Biochemist: The target is a bacterial orphan protein, or possibly one domain of it, and the binder is a nanobody.

Target sequence: MDLYYVNNNSQTTGEHEVHKNGCNFMPSNKAELGMHSTCSSAVQKAKNIYPNVDGCKFCIPNCHTR

Starting nanobody: EVQLVESGGGLVQTGGSLRLSCTASGSIVRFSPMGWYRQVPGTQYELVAGIFEGGRIKYEDSVKGRFTISRDNAKNTLYLQMNSLKPEDTGMYYCAGMDEETYDESWGQGTQVTVSS

Backbone model:
């Protein structure tokens, strides 16, 4: 179980990145996604907020698609 | 779009030194944070050394005193000086950064560092 966040700022692709607590690239402008056992669950929660999301390559590479 | 290219890896004996270079196709001053990660295949990426907001430098505990990160903005190059190398330093080393204005992440393809006993 880890705490997850989604960046409220989009990347140039229009995607908002999901991060796990402790990420070295954690944004300051973020929305809390709560506790999740997998990054896939956190990404799905983030899709309720933003239509285009992706996992951070650094902290959740298994959920990074680009 | 900024591209990152690592170089300087290789095979070296325990106690040896290597200097890694990461050359950017554009200005590296926009990256915050920017740094070096390493990975043994099948493991997670480990931050080795990074330059963060305000110029703050962070080192992984096991490399403190042996590795030095630096930037040369005129050459658009990030460096990692690695001294007193140990076998546990073996891995693929990546230069990585996040553009502070666009939040885009850039990674190099990596350079292999192998430290023999």
């Amino acid at each position: 179980m880890d705490l997850y966040y989604v960046n409220n700022n989009s990347q140039t692709t229009g995607e908002h990145e999901v991060h796990k607590n402790g990420c070295n690239f954690m944004p300051s402008n973020k929305a809390e996604l709560g506790m999740h056992s997998t990054c896939s669950s956190a990404v799905q929660k983030a899709k309720n907020i933003y239509p285009n999301v992706d996992g951070c390559k650094f902290c959740i590479p298994n959920c990074h698609t680009r | 779009e900024v591209q990152l290219v690592e170089s300087g890896g290789g095979l070296v004996q325990t106690g040896g030194s290597l200097r890694l270079s990461c050359t950017a196709s554009g200005s590296i001053v926009r990256f915050s944070p920017m740094g070096w990660y390493r990975q043994v295949p099948g493991t997670q990426y480990e931050l080795v050394a990074g330059i963060f907001e305000g110029g703050r430098i962070k080192y992984e505990d096991s490399v403190k005193g042996r590795f030095t990160i630096s930037r040369d903005n005129a050459k658009n190059t990030l460096y990692l000086q690695m001294n007193s190398l140990k076998p546990e330093d073996t891995g693929m080393y990546y230069c990585a950064g996040m553009d502070e204005e666009t939040y885009d992440e850039s990674w190099g393809q990596g350079t292999q560092v192998t430290v023999s006993s």

Which site are we looking at?

Structural biologist: A surface made mostly of target loops, including Asn9 to Thr12, Asn24 to Asn29, Lys57 and Phe58, with Asn7, Glu17 and His19 on strands. Numbering runs sequentially along each chain, without an antibody scheme. All structures and outcomes here are computed, and none is measured. The starting design has no reliable bound pose.

Biochemist: What does glycine in place of Tyr103, in the binder's CDR3, do?

Structural biologist: It is predicted to diminish binding. Neither version docks convincingly, so contacts cannot say why. The starting design remains the current lead.

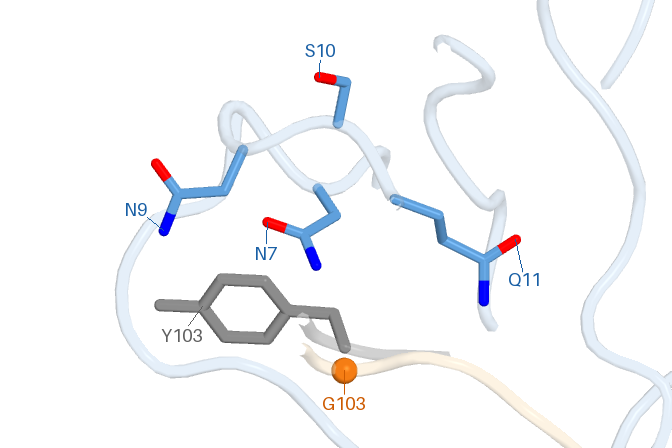
Glycine in place of Tyr103 near target Asn7 and Asn9 to Gln11, with the old side chain gray, the new one orange and target residues blue. Each close-up shows one of several predicted models, with close polar atoms joined by dashes; some don't hold up in repeat predictions, and the text doesn't count them.

Biochemist: How about lysine in place of Pro33 in CDR1, with valine in place of Ala96 in CDR3?

Structural biologist: The pair is expected to enhance affinity, and this candidate becomes the current lead. A defined pose appears, with Lys33 against target Phe25, and Val96 against Phe25 and Phe58. Valine and lysine's hydrocarbon stem both plausibly suit aromatic rings, but neither edit can take the credit alone.

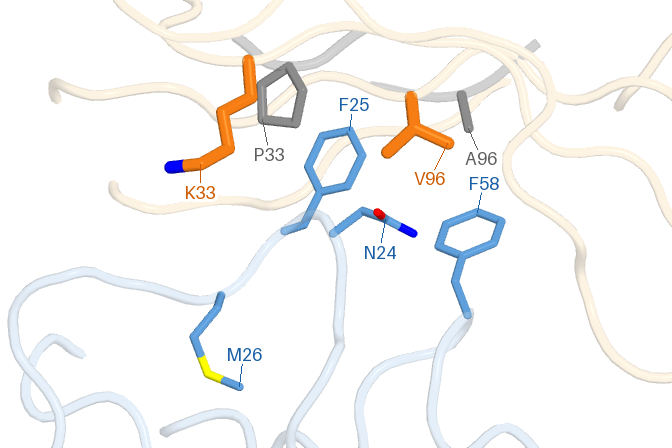
Lysine in place of Pro33 and valine in place of Ala96, with target Asn24, Phe25, Met26 and Phe58.

Biochemist: And tyrosine in place of Lys33, plus serine in place of Tyr103?

Structural biologist: Together they are predicted to diminish binding sharply. In the current lead, Lys33 rests on target Phe25 and Tyr103 on Asn9, whereas this candidate has no dependable pose. Either edit could be responsible.

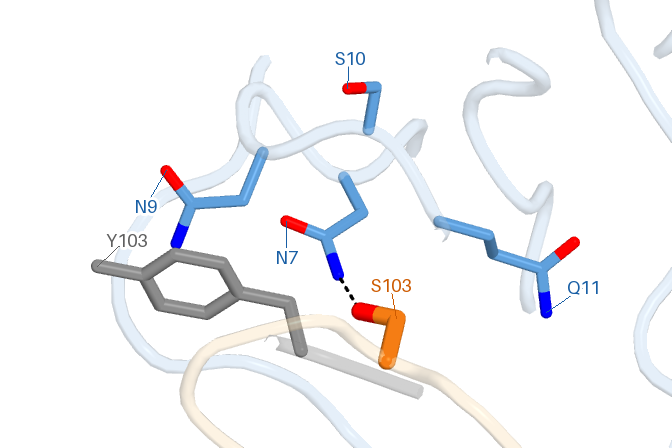
Serine in place of Tyr103, with target Asn7 and Asn9 to Gln11.

Biochemist: What about serine in place of Phe52, in CDR2?

Structural biologist: That is expected to reduce affinity. The ring lies against target Asn24, and without it the pose becomes uncertain. Serine is probably too small to supply that surface, so Phe52 stays.

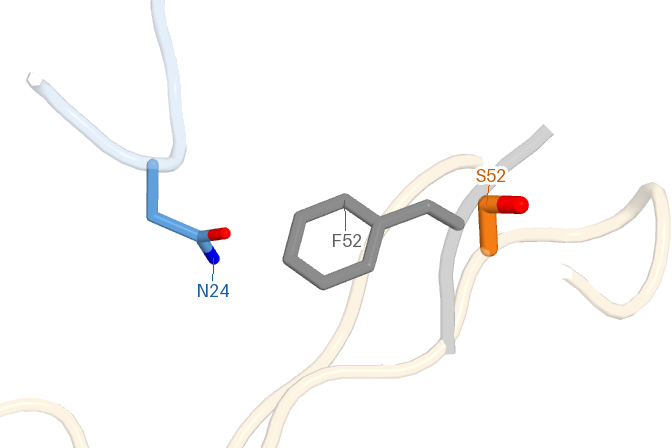
Serine in place of Phe52, with target Asn24.

Biochemist: Back in CDR3, serine in place of Asp104?

Structural biologist: Predicted binding is essentially unchanged. Aspartate hydrogen-bonds to target Thr12, including its backbone, while serine leans on Gln11. New hydrogen bonds from binder Glu1 to Thr12 and from the Tyr103 backbone to Asn7 may offset the loss. The edit is not kept.

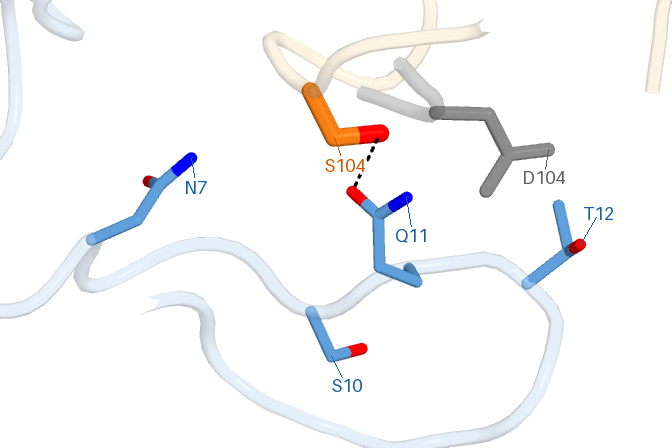
Serine in place of Asp104, with target Asn7 and Ser10 to Thr12.

Biochemist: And leucine in place of Asp104?

Structural biologist: This edit is predicted to boost binding and is carried forward. Leucine gives up the Thr12 bonds but lies along target Asn9, Ser10 and Gln11, suggesting that covering this loop matters more than charge. Binder Glu1 bonds to Thr12, Met98 meets Met26, and the Thr102 backbone bonds to Asn9, which Tyr103 no longer rests on.

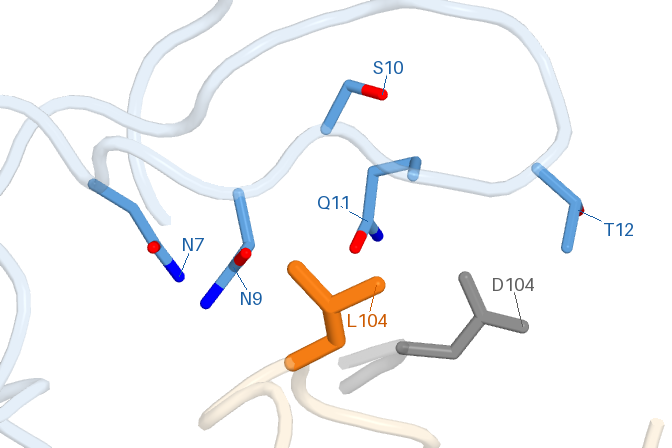
Leucine in place of Asp104, with target Asn7 and Asn9 to Thr12.

Biochemist: In CDR1, what of serine in place of Lys33 with lysine in place of Gly35?

Structural biologist: The combination is expected to reduce affinity greatly, so the current lead stands. Lys33 sits against target Phe25 and Gly35 just grazes it, but the candidate cannot be placed reliably. Lost packing at 33 or crowding at 35 could each explain that.

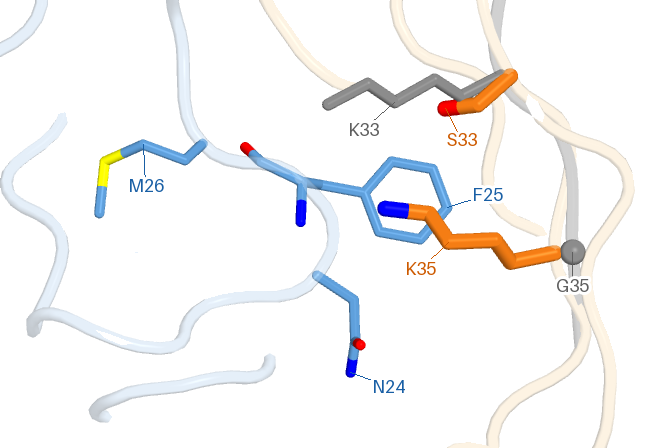
Serine in place of Lys33 and lysine in place of Gly35, overlaid on the earlier pose with target Asn24 to Met26.

Biochemist: Suppose we take glutamate in place of Lys58 in CDR2, and histidine in place of Leu104?

Structural biologist: Expected affinity stays about level, and neither is adopted. Binder Lys58 hydrogen-bonds to target Asn24, while glutamate finds no lasting partner. Histidine covers Gln11 and Thr12 instead of Asn9 to Gln11, and binder Glu105 leaves Phe25. Both edits may be tolerated, or their effects may cancel.

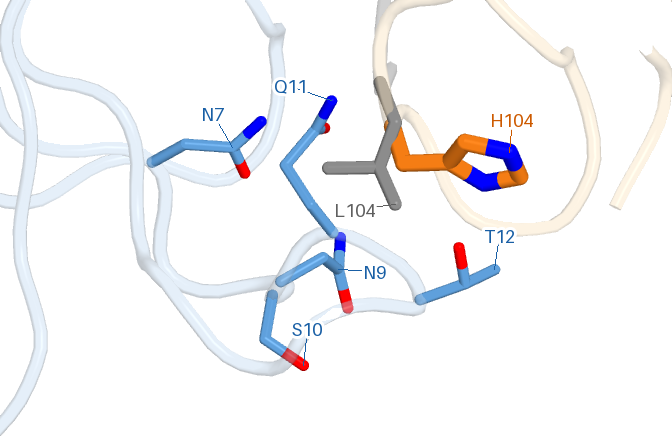
Histidine in place of Leu104, with target Asn7 and Asn9 to Thr12.

Biochemist: What about aspartate in place of Gly35, with phenylalanine in place of Tyr103?

Structural biologist: They are predicted to diminish binding severely and are set aside. In the current lead, Tyr103 lies over target Pro27, Ser28 and Asn29, its backbone bonded to Asn7. The candidate has no trustworthy pose. A charge beside target Phe25 seems more disruptive than a missing hydroxyl, though the edits are not separated.

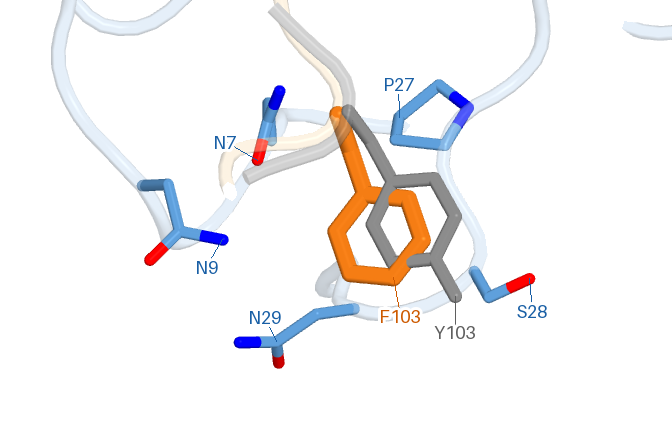
Phenylalanine in place of Tyr103, overlaid on the earlier pose with target Asn7, Asn9 and Pro27 to Asn29.

Biochemist: What does glycine in place of Tyr103 do in the current lead?

Structural biologist: Here it is predicted to boost binding greatly, and it is kept. The packing on target Pro27 to Asn29 goes, but the glycine backbone bonds to Gln11 as well as Asn7. Binder Glu100 gains hydrogen bonds to Ser28, and Phe52 reaches Phe25. Thr102 loses its Asn9 bond, and Leu104 leaves Asn9 and Ser10. Removing the ring probably lets CDR3 reseat. The same edit fares worse in the starting design, perhaps because there is no settled pose to refine.

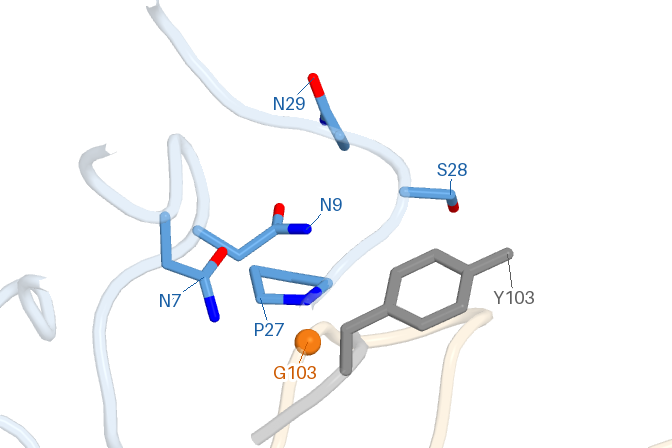
Glycine in place of Tyr103, with target Asn7, Asn9 and Pro27 to Asn29.

Biochemist: Also in CDR3, leucine in place of Met98?

Structural biologist: Affinity is expected to be reduced, so methionine stays. It spans target Phe25, Met26 and Pro27, while leucine misses Met26. Leu104 gains contact with Gln11, but Phe52 leaves Phe25, and the bonds from Gly103 to Gln11 and Glu105 to Asn7 disappear. The longer, unbranched chain apparently fits better.

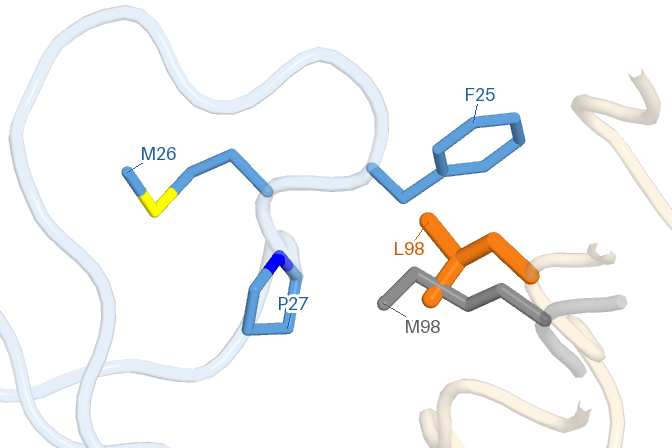
Leucine in place of Met98, with target Phe25 to Pro27.

Biochemist: And isoleucine in place of Met34, in CDR1?

Structural biologist: It makes no clear difference to predicted binding and is not retained. Both residues only brush target Phe25, so this side chain probably contributes little to the interface.

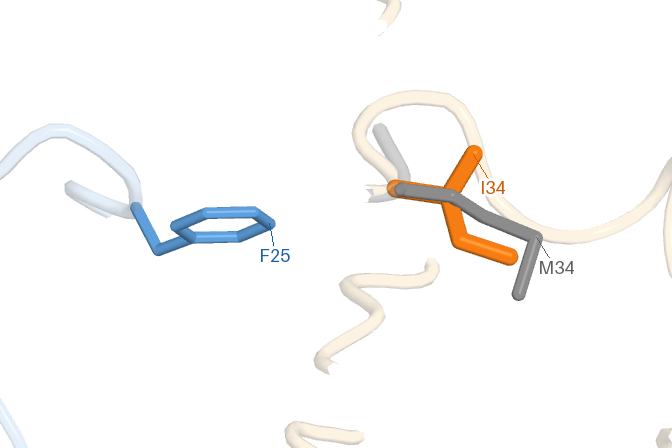
Isoleucine in place of Met34, with target Phe25.

Biochemist: How does histidine in place of Gly103 fare?

Structural biologist: It is expected to reduce affinity substantially, so glycine remains. Histidine keeps the backbone bond to target Asn7 but loses the one to Gln11, and settles on Pro27 and Ser28, hydrogen-bonding to the latter. Binder Glu100 loses its Ser28 bonds and Phe52 leaves Phe25, while the earlier contacts of Thr102 and Leu104 return. This resembles the tyrosine arrangement, suggesting that a ring here displaces Glu100.

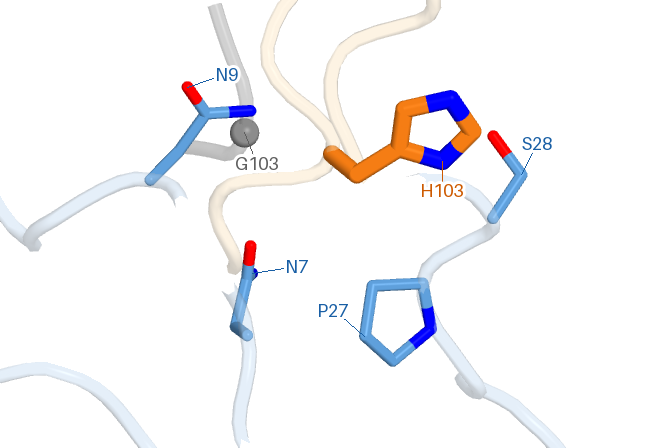
Histidine in place of Gly103, with target Asn7, Asn9, Pro27 and Ser28.

Biochemist: Next door, asparagine in place of Thr102?

Structural biologist: That is predicted to boost binding and joins the current lead. Threonine skims target Asn9 and Ser10, asparagine skims only Asn9, and Leu104 gains packing on Gln11. These small shifts do not really explain the gain.

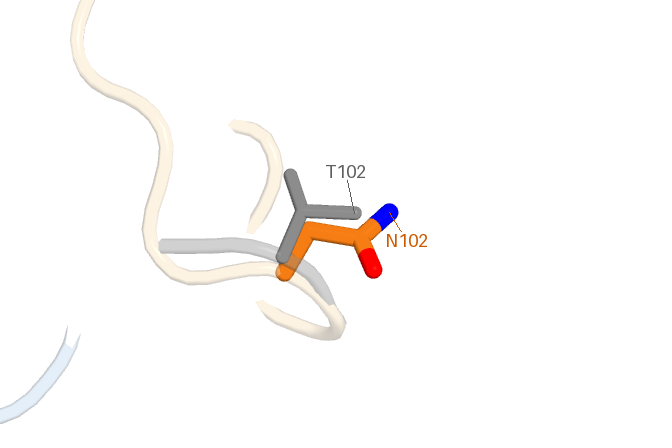
Asparagine in place of Thr102, with no target residue close enough to draw.

Biochemist: What about serine in place of Asp99, in the same loop?

Structural biologist: Expected affinity holds about steady. Neither residue makes a persistent contact with the target, and aspartate stays.

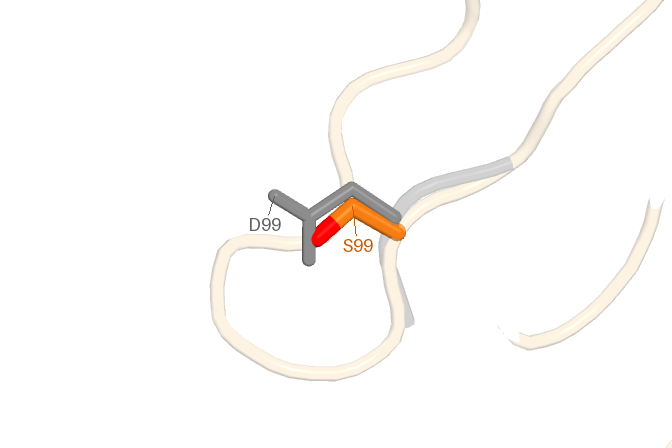
Serine in place of Asp99, with no target residue close enough to draw.

Biochemist: And tryptophan in place of Lys33?

Structural biologist: This edit is predicted to diminish binding drastically. Lysine lies against target Phe25 and hydrogen-bonds to the Met26 backbone, while tryptophan leaves no credible pose. Tyrosine and serine also fare poorly here, although alongside other edits, so the position seems to need a long, slim chain with a donor at its tip.

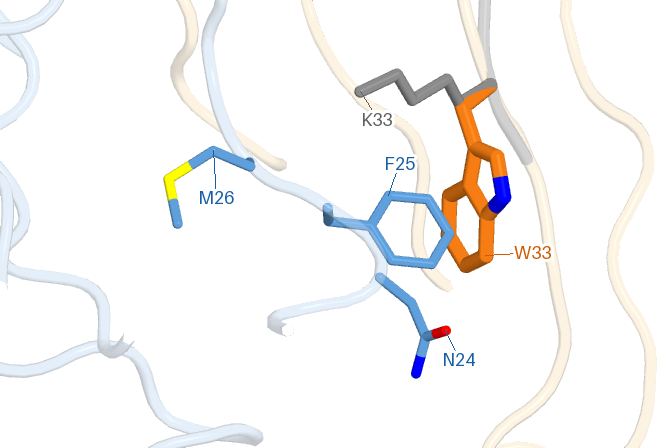
Tryptophan in place of Lys33, overlaid on the earlier pose with target Asn24 to Met26.

Biochemist: Which design is best overall?

Structural biologist: The one carrying Lys33, Val96, Asn102, Gly103 and Leu104. It has a confidently modelled interface and is expected to enhance affinity greatly over the start.

Final sequence: EVQLVESGGGLVQTGGSLRLSCTASGSIVRFSKMGWYRQVPGTQYELVAGIFEGGRIKYEDSVKGRFTISRDNAKNTLYLQMNSLKPEDTGMYYCVGMDEENGLESWGQGTQVTVSS

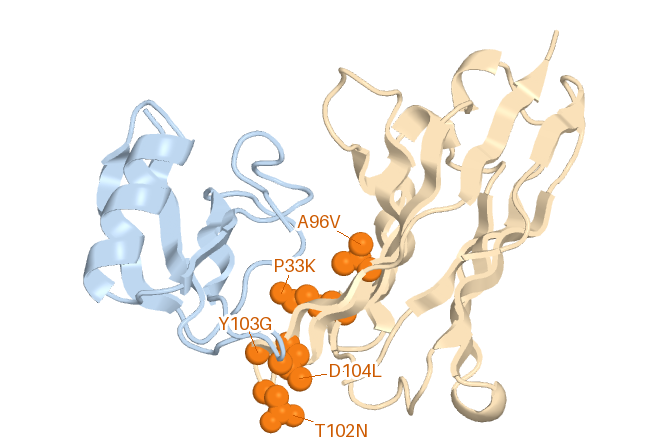
The final complex, with the target pale blue, the binder pale orange and side chains that differ from the start as orange spheres.

Biochemist: So what does this target want from a binder?

Structural biologist: The predictions favor covering target Phe25 and Phe58 with nonpolar surface, supplied by binder Val96, a flexible Met98, the stem of Lys33 and framework Tyr37. Framework Tyr45, Tyr94 and Trp107 add aromatic packing on target Lys57 and Phe58, and binder Phe52 covers Asn24.

Around that core, they favor hydrogen bonds from binder Lys33 to the Met26 backbone, Glu100 to Ser28, the Gly103 backbone to Asn7 and Gln11, and Glu105 to Asn7 and His19, although Glu105 sits near the like charge of target Glu17. Leucine at binder position 104 suits target Gln11 and Thr12, and asparagine is preferred at 102.

They disfavor tryptophan at binder position 33, serine at 52, leucine at 98 and, once the pose is established, a ring at 103. Charged residues at 35 are also suspect, though they appear only in paired edits.